Student: The target is the PTS EIIB type-3 domain-containing protein from Lacticaseibacillus: MSKILLMCAGGMSTSILAKRMQQASKDLGREDVIVARPAADTRNRLLNEKPDVLLIGPQIRFMLSQIQSAAEGFDLPITVMPNHDYGTMNGEAIMALAIKLMTEPKNA

The starting nanobody, numbered sequentially rather than by an antibody scheme, is: QVQLVESGGALVQPGGSLRLSCAASGFSVSNSRMRWYRQAPGKEREWVAGMSRDGRDTSYEDSVKGRFTISRDDARNTVYLQMNSLKPEDTAVYYCNVNPSRAYWGQGTQVTVSS

Folding the sequences together gives this model.
């Protein structure tokens, strides 16, 4: 069981994406946990949530360096979700990205 | 203190098999993203295989997919790379690794595939 943390600009748009990712995980025979959180208090959130992957909403791409700095010392893959997959709420594509990140080198 | 010790490298003929071991100390492999890299003479170190922190997901560089298998033994705190159908282009020093941004590398183990 892996935990995937989504950090997006506030609001409800990521709850639909999280549901679609949860369904995609289930369709693959997996039991991954997908949670969405505001991009605030990043270091404490990582300590409490202990995710295996952190996915950043494209609207807050400008915060990537700040989030990476707060995640220093975690061996945690972090990336910005592609605009087209996020904009269409493509849970299958984003779930596949998360799985790839769990096993590949840091800048993959 | 994090330490990684690779072993099992040898001279083998093309088509042969080897299993590499990576003994870890100073941390638990069962809660770490473990990786194998290799470096051929005159080339940069390249990623070969990776395993997710829970050990359920694995991935491989395209040229080794279907021939190499990463695994681990949590009780022995050891990571393995099973290498089958070896080719001359697999000749390299093989390294295991945890946390590439603050990279902890071992000395590596030499694999040579030659007739």

All structures and binding effects here are computational predictions, not experimental measurements.

Do glutamine in place of the binder's Asp57 and lysine in place of Pro100 sacrifice binding strength?

Tutor: Yes, predicted strength falls sharply, and no reliable binding pose emerges. Asp57, in CDR2, forms a salt bridge with target Arg30 that neutral glutamine cannot keep, while Pro100, in CDR3, only grazes target Asp75. Either substitution could be responsible.

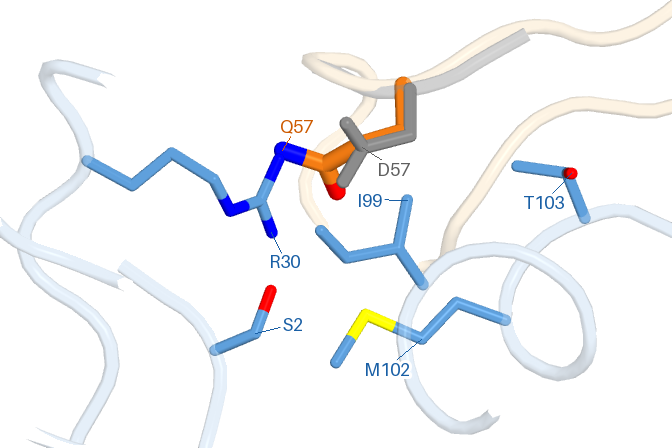
Glutamine in place of Asp57 near target Arg30 and Ile99, with the old side chain gray, the new one orange and target residues blue. These views use one predicted model apiece and draw its polar contacts as dashes; the discussion ignores those that don't recur across predictions.

Student: What happens to binding with threonine in place of Asp54 and glutamine in place of Arg56?

Tutor: It is predicted to rise greatly, and this becomes the parent sequence. Asp54 gives up hydrogen bonds to target Ser2 and the Met1 backbone. Arg56 gives up a salt bridge with target Asp32, but also a position near the like-charged target Arg30. Both new CDR2 residues make only light contact. Relieving repulsion may help, though the substitutions' effects cannot be separated.

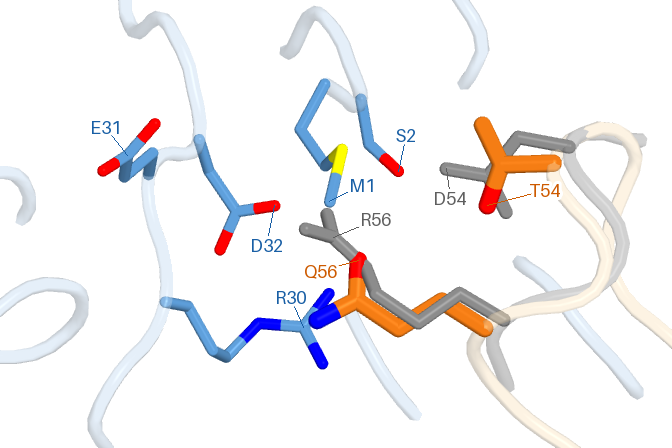
Threonine in place of Asp54 and glutamine in place of Arg56, near target Met1, Ser2, Arg30 and Asp32.

Student: Could glycine in place of Ser59 boost binding?

Tutor: Yes, it is expected to, and it is carried forward. Serine hydrogen-bonds to target Thr103, which glycine merely brushes, but binder Arg53 gains a hydrogen bond to the target's Met1 backbone. Removing the side chain may let CDR2 settle more favorably.

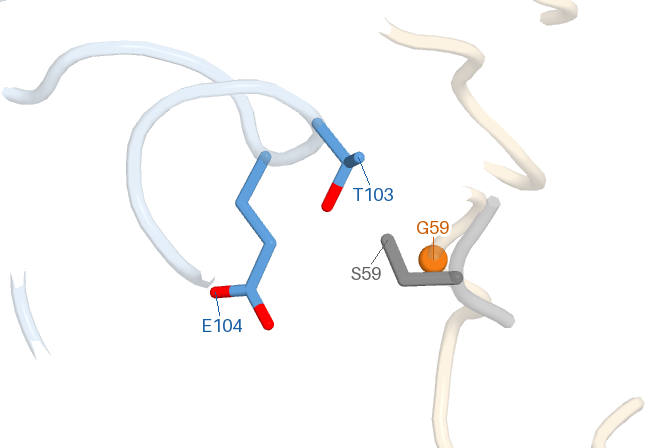
Glycine in place of Ser59, near target Thr103 and Glu104.

Student: With phenylalanine in place of Asn99, glutamate in place of Ser101 and proline in place of Ala103, is binding weaker or stronger?

Tutor: Stronger, the predictions say, and all three CDR3 substitutions stay. Asn99 lies against target Asp75 alone, whereas the broad aromatic ring also covers Gly73, Phe74 and Lys106. Binder Glu101 grazes target Gly73, and binder Pro103 makes no lasting contact. Elsewhere, binder Arg33 gains a hydrogen bond to the target's Asp52 backbone, and binder Arg35 meets target Pro105. The ring is a plausible contributor, but is not tested alone.

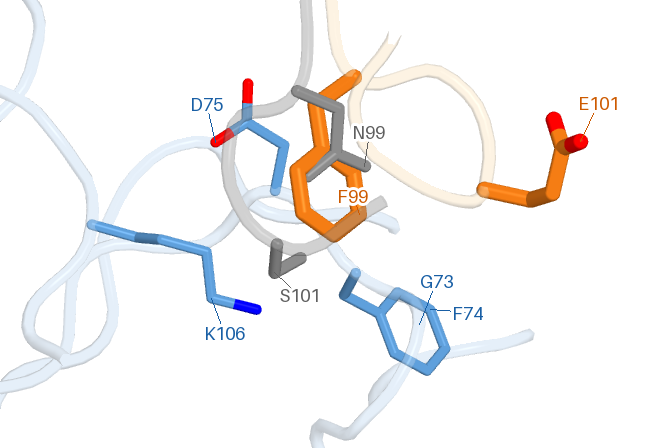
Phenylalanine in place of Asn99 and glutamate in place of Ser101, near target Gly73, Phe74, Asp75 and Lys106.

Student: Does isoleucine in place of Arg35 cost binding strength?

Tutor: Yes, the predicted loss is large. This CDR1 arginine pairs with target Asp75 and rests on Pro105, while isoleucine only skims target residues 103 to 105. Binder Tyr37 gains contact with Pro105, and binder Arg33 trades its backbone hydrogen bond from target Asp52 to Glu104. However, binder Phe99 loses target Gly73 and Phe74, which may compound the missing salt bridge.

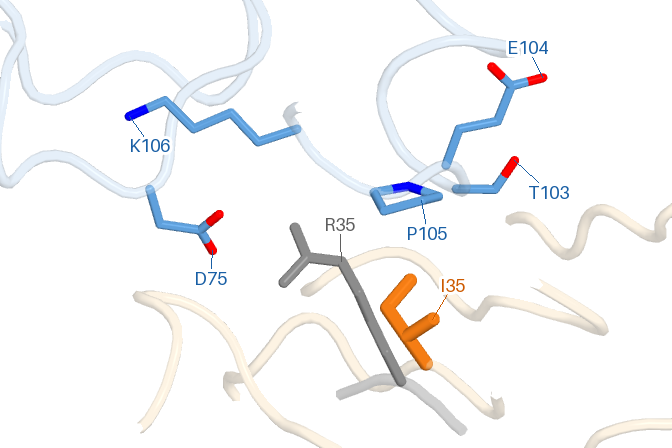
Isoleucine in place of Arg35, near target Asp75, Glu104 and Pro105.

Student: What happens if isoleucine in place of Arg35 comes with serine in place of Thr58?

Tutor: Computed binding drops steeply against the parent sequence. Isoleucine now rests on target Pro105, and binder Pro100 meets target Asp75, but the salt bridge and Phe99's contacts with target Gly73 and Phe74 again disappear. Either residue at binder position 58 just grazes target Thr103.

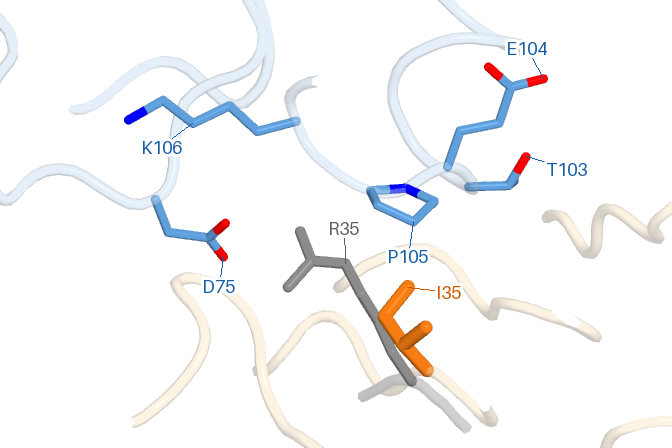
Isoleucine in place of Arg35, near target Asp75, Pro105 and Lys106.

Student: Could glutamate in place of Thr54 and leucine in place of Phe99 strengthen binding?

Tutor: No, they are predicted to weaken it greatly. Glutamate hydrogen-bonds to the target's Met1 backbone but brings negative charge near target Asp52, and binder Arg53 loses its own bond to Met1. Of the ring's partners, leucine keeps only target Asp75. Repulsion and reduced packing may both count.

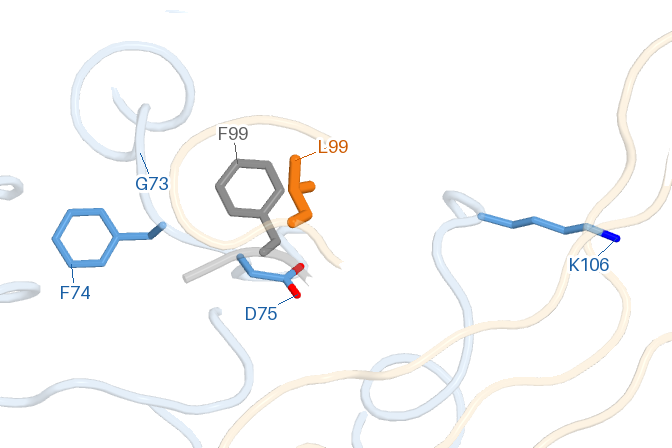
Leucine in place of Phe99, near target Gly73, Phe74, Asp75 and Lys106.

Student: With arginine in place of Gly50 and methionine in place of Phe99, does the binder hold less or more tightly?

Tutor: Much less tightly in the prediction, which finds no dependable pose. Gly50, in CDR2, lies just beside target Thr103, where arginine may not fit, and methionine lacks the ring's flat surface. Neither can be singled out.

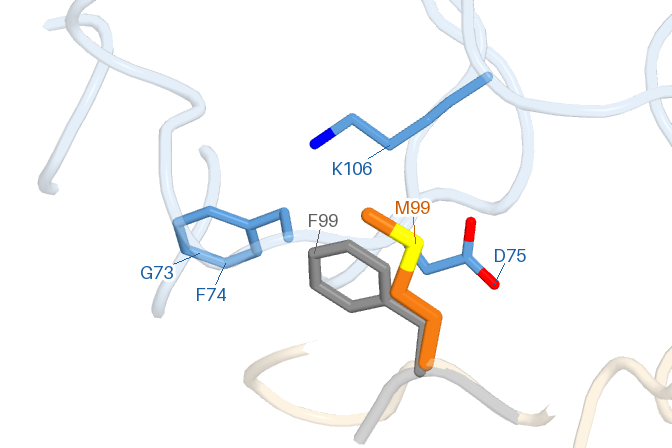
Methionine in place of Phe99, laid onto the parent's pose near target Gly73, Phe74, Asp75 and Lys106.

Student: Do aspartate in place of Thr54 and asparagine in place of Phe99 sacrifice strength?

Tutor: Yes, predicted binding is weaker. Both restore starting residues. Aspartate recovers its hydrogen bonds to target Met1 and Ser2, but asparagine reaches only target Asp75. The recovered bonds apparently do not make up for the lost packing.

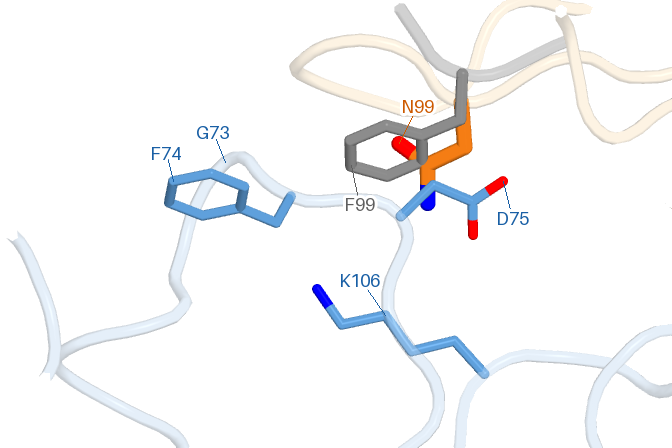
Asparagine in place of Phe99, near target Gly73, Phe74, Asp75 and Lys106.

Student: What happens with serine in place of Thr58 alone?

Tutor: Binding is expected to stay put, and the parent sequence keeps threonine. Both residues sit at the fringe of target Thr103, so threonine's extra methyl group seems to matter little.

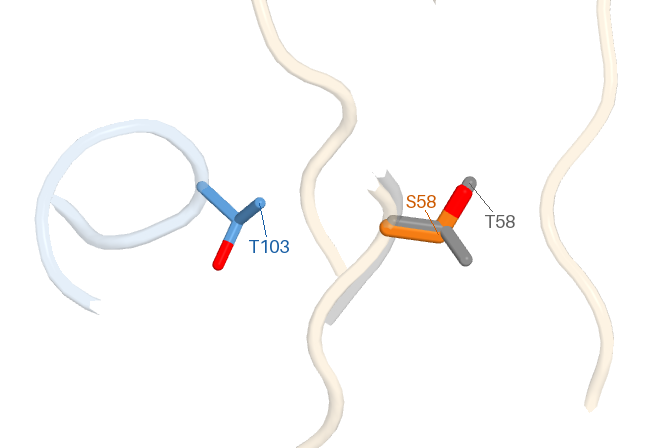
Serine in place of Thr58, near target Thr103.

Student: Could isoleucine in place of Arg35, with valine in place of Pro100, boost binding?

Tutor: Yes, it is predicted to, and this becomes the parent sequence. The salt bridge from position 35 to target Asp75 goes, while isoleucine and binder Tyr37 both pack against target Pro105. Binder Arg33 again switches from the target's Asp52 backbone to that of Glu104, but this time Phe99 keeps all its contacts.

Since isoleucine alone fares poorly, valine makes the difference in this setting. Like proline, it only grazes target Gly73, so its effect is probably indirect. Releasing proline's backbone constraint may let CDR3 keep the ring seated.

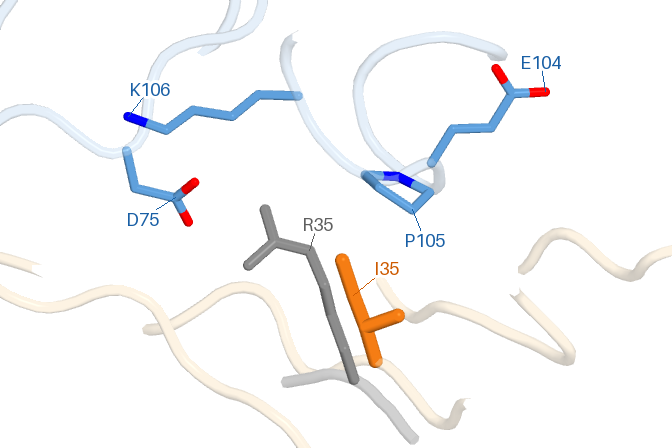
Isoleucine in place of Arg35, near target Asp75, Glu104 and Pro105.

Student: With aspartate in place of Arg33 and glutamine in place of Gly50, is binding weaker or stronger?

Tutor: Far weaker by prediction, with no credible pose. Arg33, in CDR1, forms a salt bridge with target Asp75, lies against Pro77 and Met102, and hydrogen-bonds to the backbone of Met102 and Glu104. Aspartate would put a short, negative side chain by Asp75, and glutamine may crowd target Thr103.

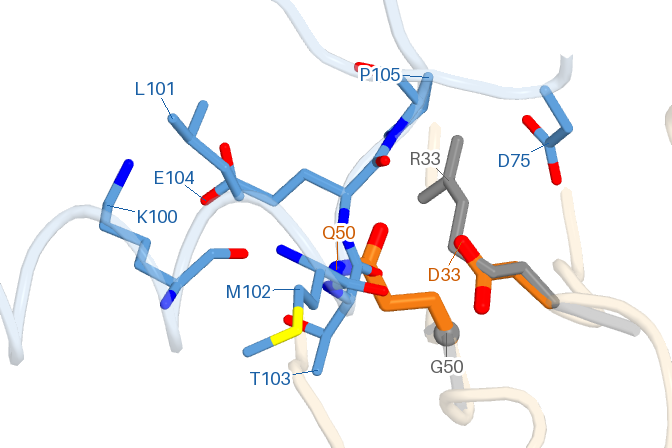
Aspartate in place of Arg33 and glutamine in place of Gly50, laid onto the parent's pose near target Asp75, Met102 and Thr103.

Student: Does tyrosine in place of Arg33 sacrifice strength?

Tutor: Yes, heavily in the prediction, and the pose becomes uncertain. This substitution isolates Arg33's importance. Tyrosine offers bulk, but presumably cannot replace a positive group that pairs with target Asp75 while donating several hydrogen bonds.

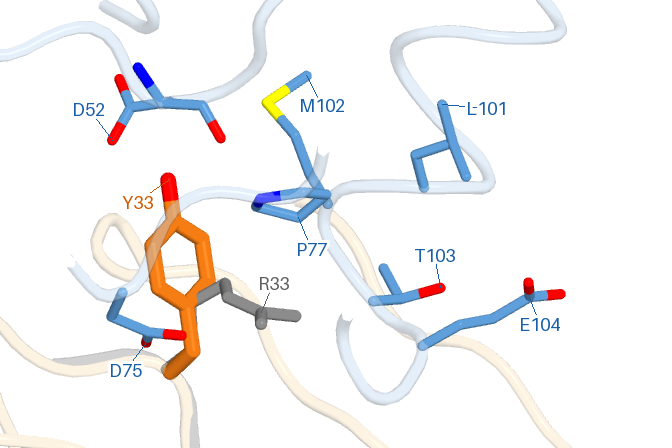
Tyrosine in place of Arg33, laid onto the parent's pose near target Asp75, Pro77, Met102 and Glu104.

Student: What happens with alanine in place of Gly50, glutamate in place of Gln56 and phenylalanine in place of Gly59?

Tutor: Modelled binding falls sharply, with no trustworthy pose. Gln56 now rests on target Arg30, which glutamate might be expected to suit. Both glycines border target Thr103, however, so added bulk may obstruct the approach. The individual effects remain unknown.

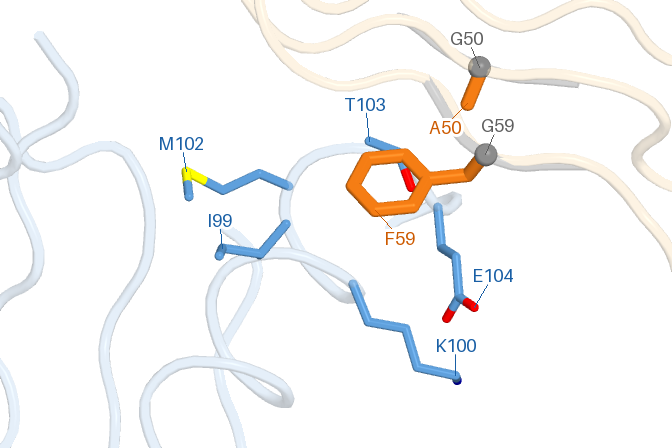
Alanine in place of Gly50 and phenylalanine in place of Gly59, laid onto the parent's pose near target Met102, Thr103 and Glu104.

Student: Could valine in place of both Arg33 and Phe99 improve binding?

Tutor: No, it is predicted to reduce binding greatly, leaving no convincing pose. Short, nonpolar valine can offer neither arginine's charge toward target Asp75 nor the ring's reach from target Gly73 to Lys106.

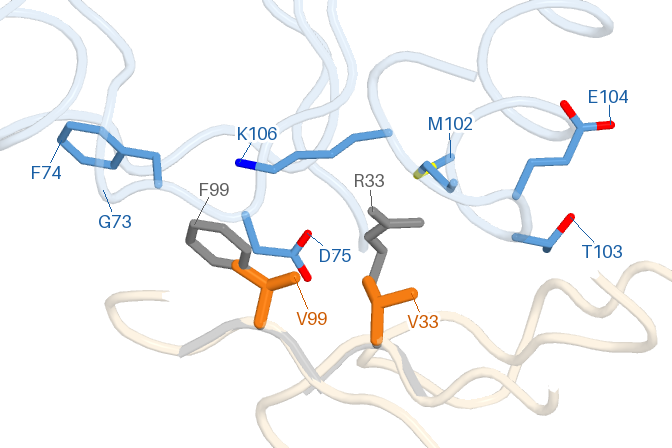
Valine in place of Arg33 and Phe99, laid onto the parent's pose near target Phe74, Asp75, Met102 and Lys106.

Student: With arginine in place of Ile35 and serine in place of Gly59, does the binder hold less or more tightly?

Tutor: Much less tightly, as modelled. The salt bridge to target Asp75 and the hydrogen bond to target Thr103 return, and binder Arg33 gains a bond to the target's Leu101 backbone. Yet binder Arg33, Tyr37 and Gln56 lose their packing against target Met102, Pro105 and Arg30, respectively. A close fit seems to matter more here than extra polar bonds.

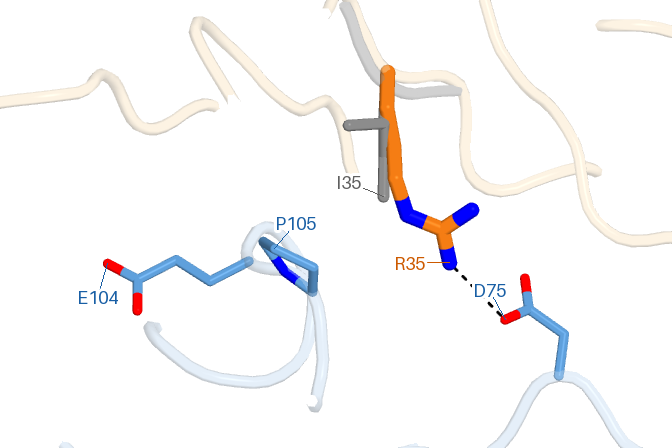
Arginine in place of Ile35, near target Asp75, Glu104 and Pro105.

Student: Does histidine in place of Gly50 cost strength?

Tutor: Yes, the predicted cost is large, and no pose is well supported. Glycine hardly contacts target Thr103, so its value probably lies in leaving room, which fits every variant that enlarges it.

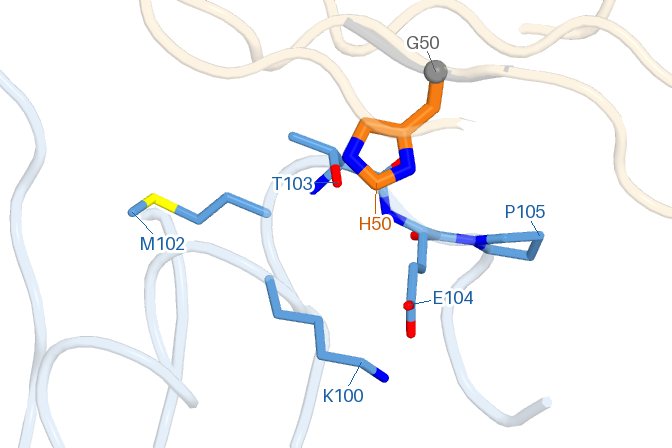
Histidine in place of Gly50, laid onto the parent's pose near target Met102, Thr103 and Glu104.

Student: What happens with lysine in place of Arg33 and serine in place of both Asp57 and Phe99?

Tutor: Binding is predicted to drop steeply. Lysine lies along target residues 102 to 104 and hydrogen-bonds to the backbone of Leu101 and Glu104, but misses Asp75 despite its charge. Ser57 trades the salt bridge with target Arg30 for a hydrogen bond and loses contact with target Ile99. Binder Ser99 reaches only Asp75. All three may contribute.

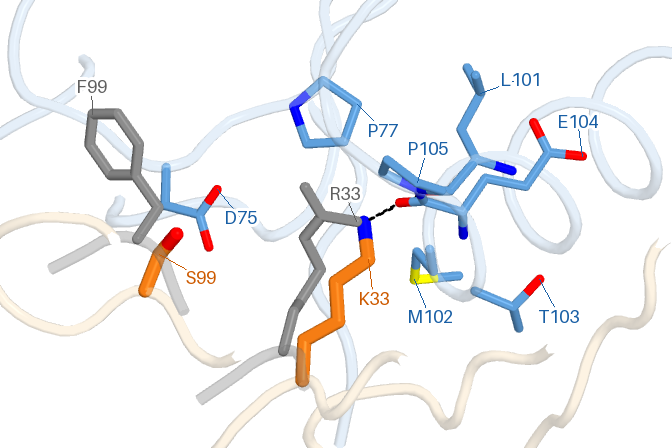
Lysine in place of Arg33 and serine in place of Phe99, near target Asp75, Leu101, Met102 and Glu104.

Student: Could asparagine in place of Met51 boost binding?

Tutor: No, computed binding stays level, so methionine remains. It only brushes target Met102 and Thr103, and asparagine brushes Thr103 alone. Binder Gln56 loses its packing on target Arg30, apparently at little cost.

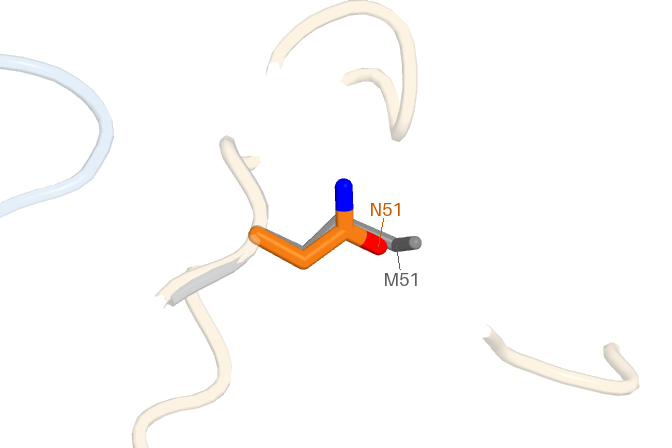
Asparagine in place of Met51, with no target residue close enough to be drawn.

Student: Which design comes out best overall?

Tutor: The parent sequence carrying Ile35, Thr54, Gln56, Gly59, Phe99, Val100, Glu101 and Pro103. It has a confidently modelled interface and is predicted to bind far better than the start: QVQLVESGGALVQPGGSLRLSCAASGFSVSNSRMIWYRQAPGKEREWVAGMSRTGQDTGYEDSVKGRFTISRDDARNTVYLQMNSLKPEDTAVYYCNVFVERPYWGQGTQVTVSS

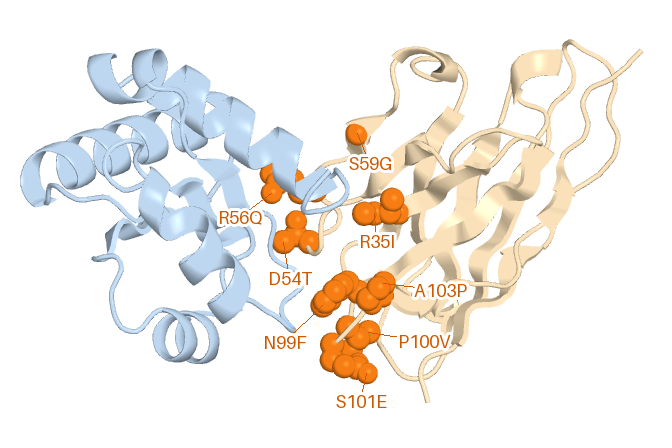
The final complex, with the target pale blue, the binder pale orange and side chains that differ from the start as orange spheres.

Student: What does this target want from a binder?

Tutor: The predictions favor arginine at binder position 33, linking target Asp75 to the backbone of Met102 and Glu104. They also favor phenylalanine at 99, spread over target Gly73, Phe74, Asp75 and Lys106, although its replacements all come with other substitutions. Binder Ile35 and framework residues Tyr37 and Trp47 supply hydrophobic packing against target Pro105, with isoleucine favored only alongside Val100.

In CDR2, the favored design pairs Arg53 with target Asp52 and Asp57 with target Arg30, rests Ser52 on target Met102, and keeps positions 54 and 56 neutral. Positions 51 and 58 tolerate the substitutions tried. The predictions argue against replacing Arg33, adding bulk at glycines 50 and 59 beside target Thr103, placing like charges together, and gaining polar bonds at the expense of packing.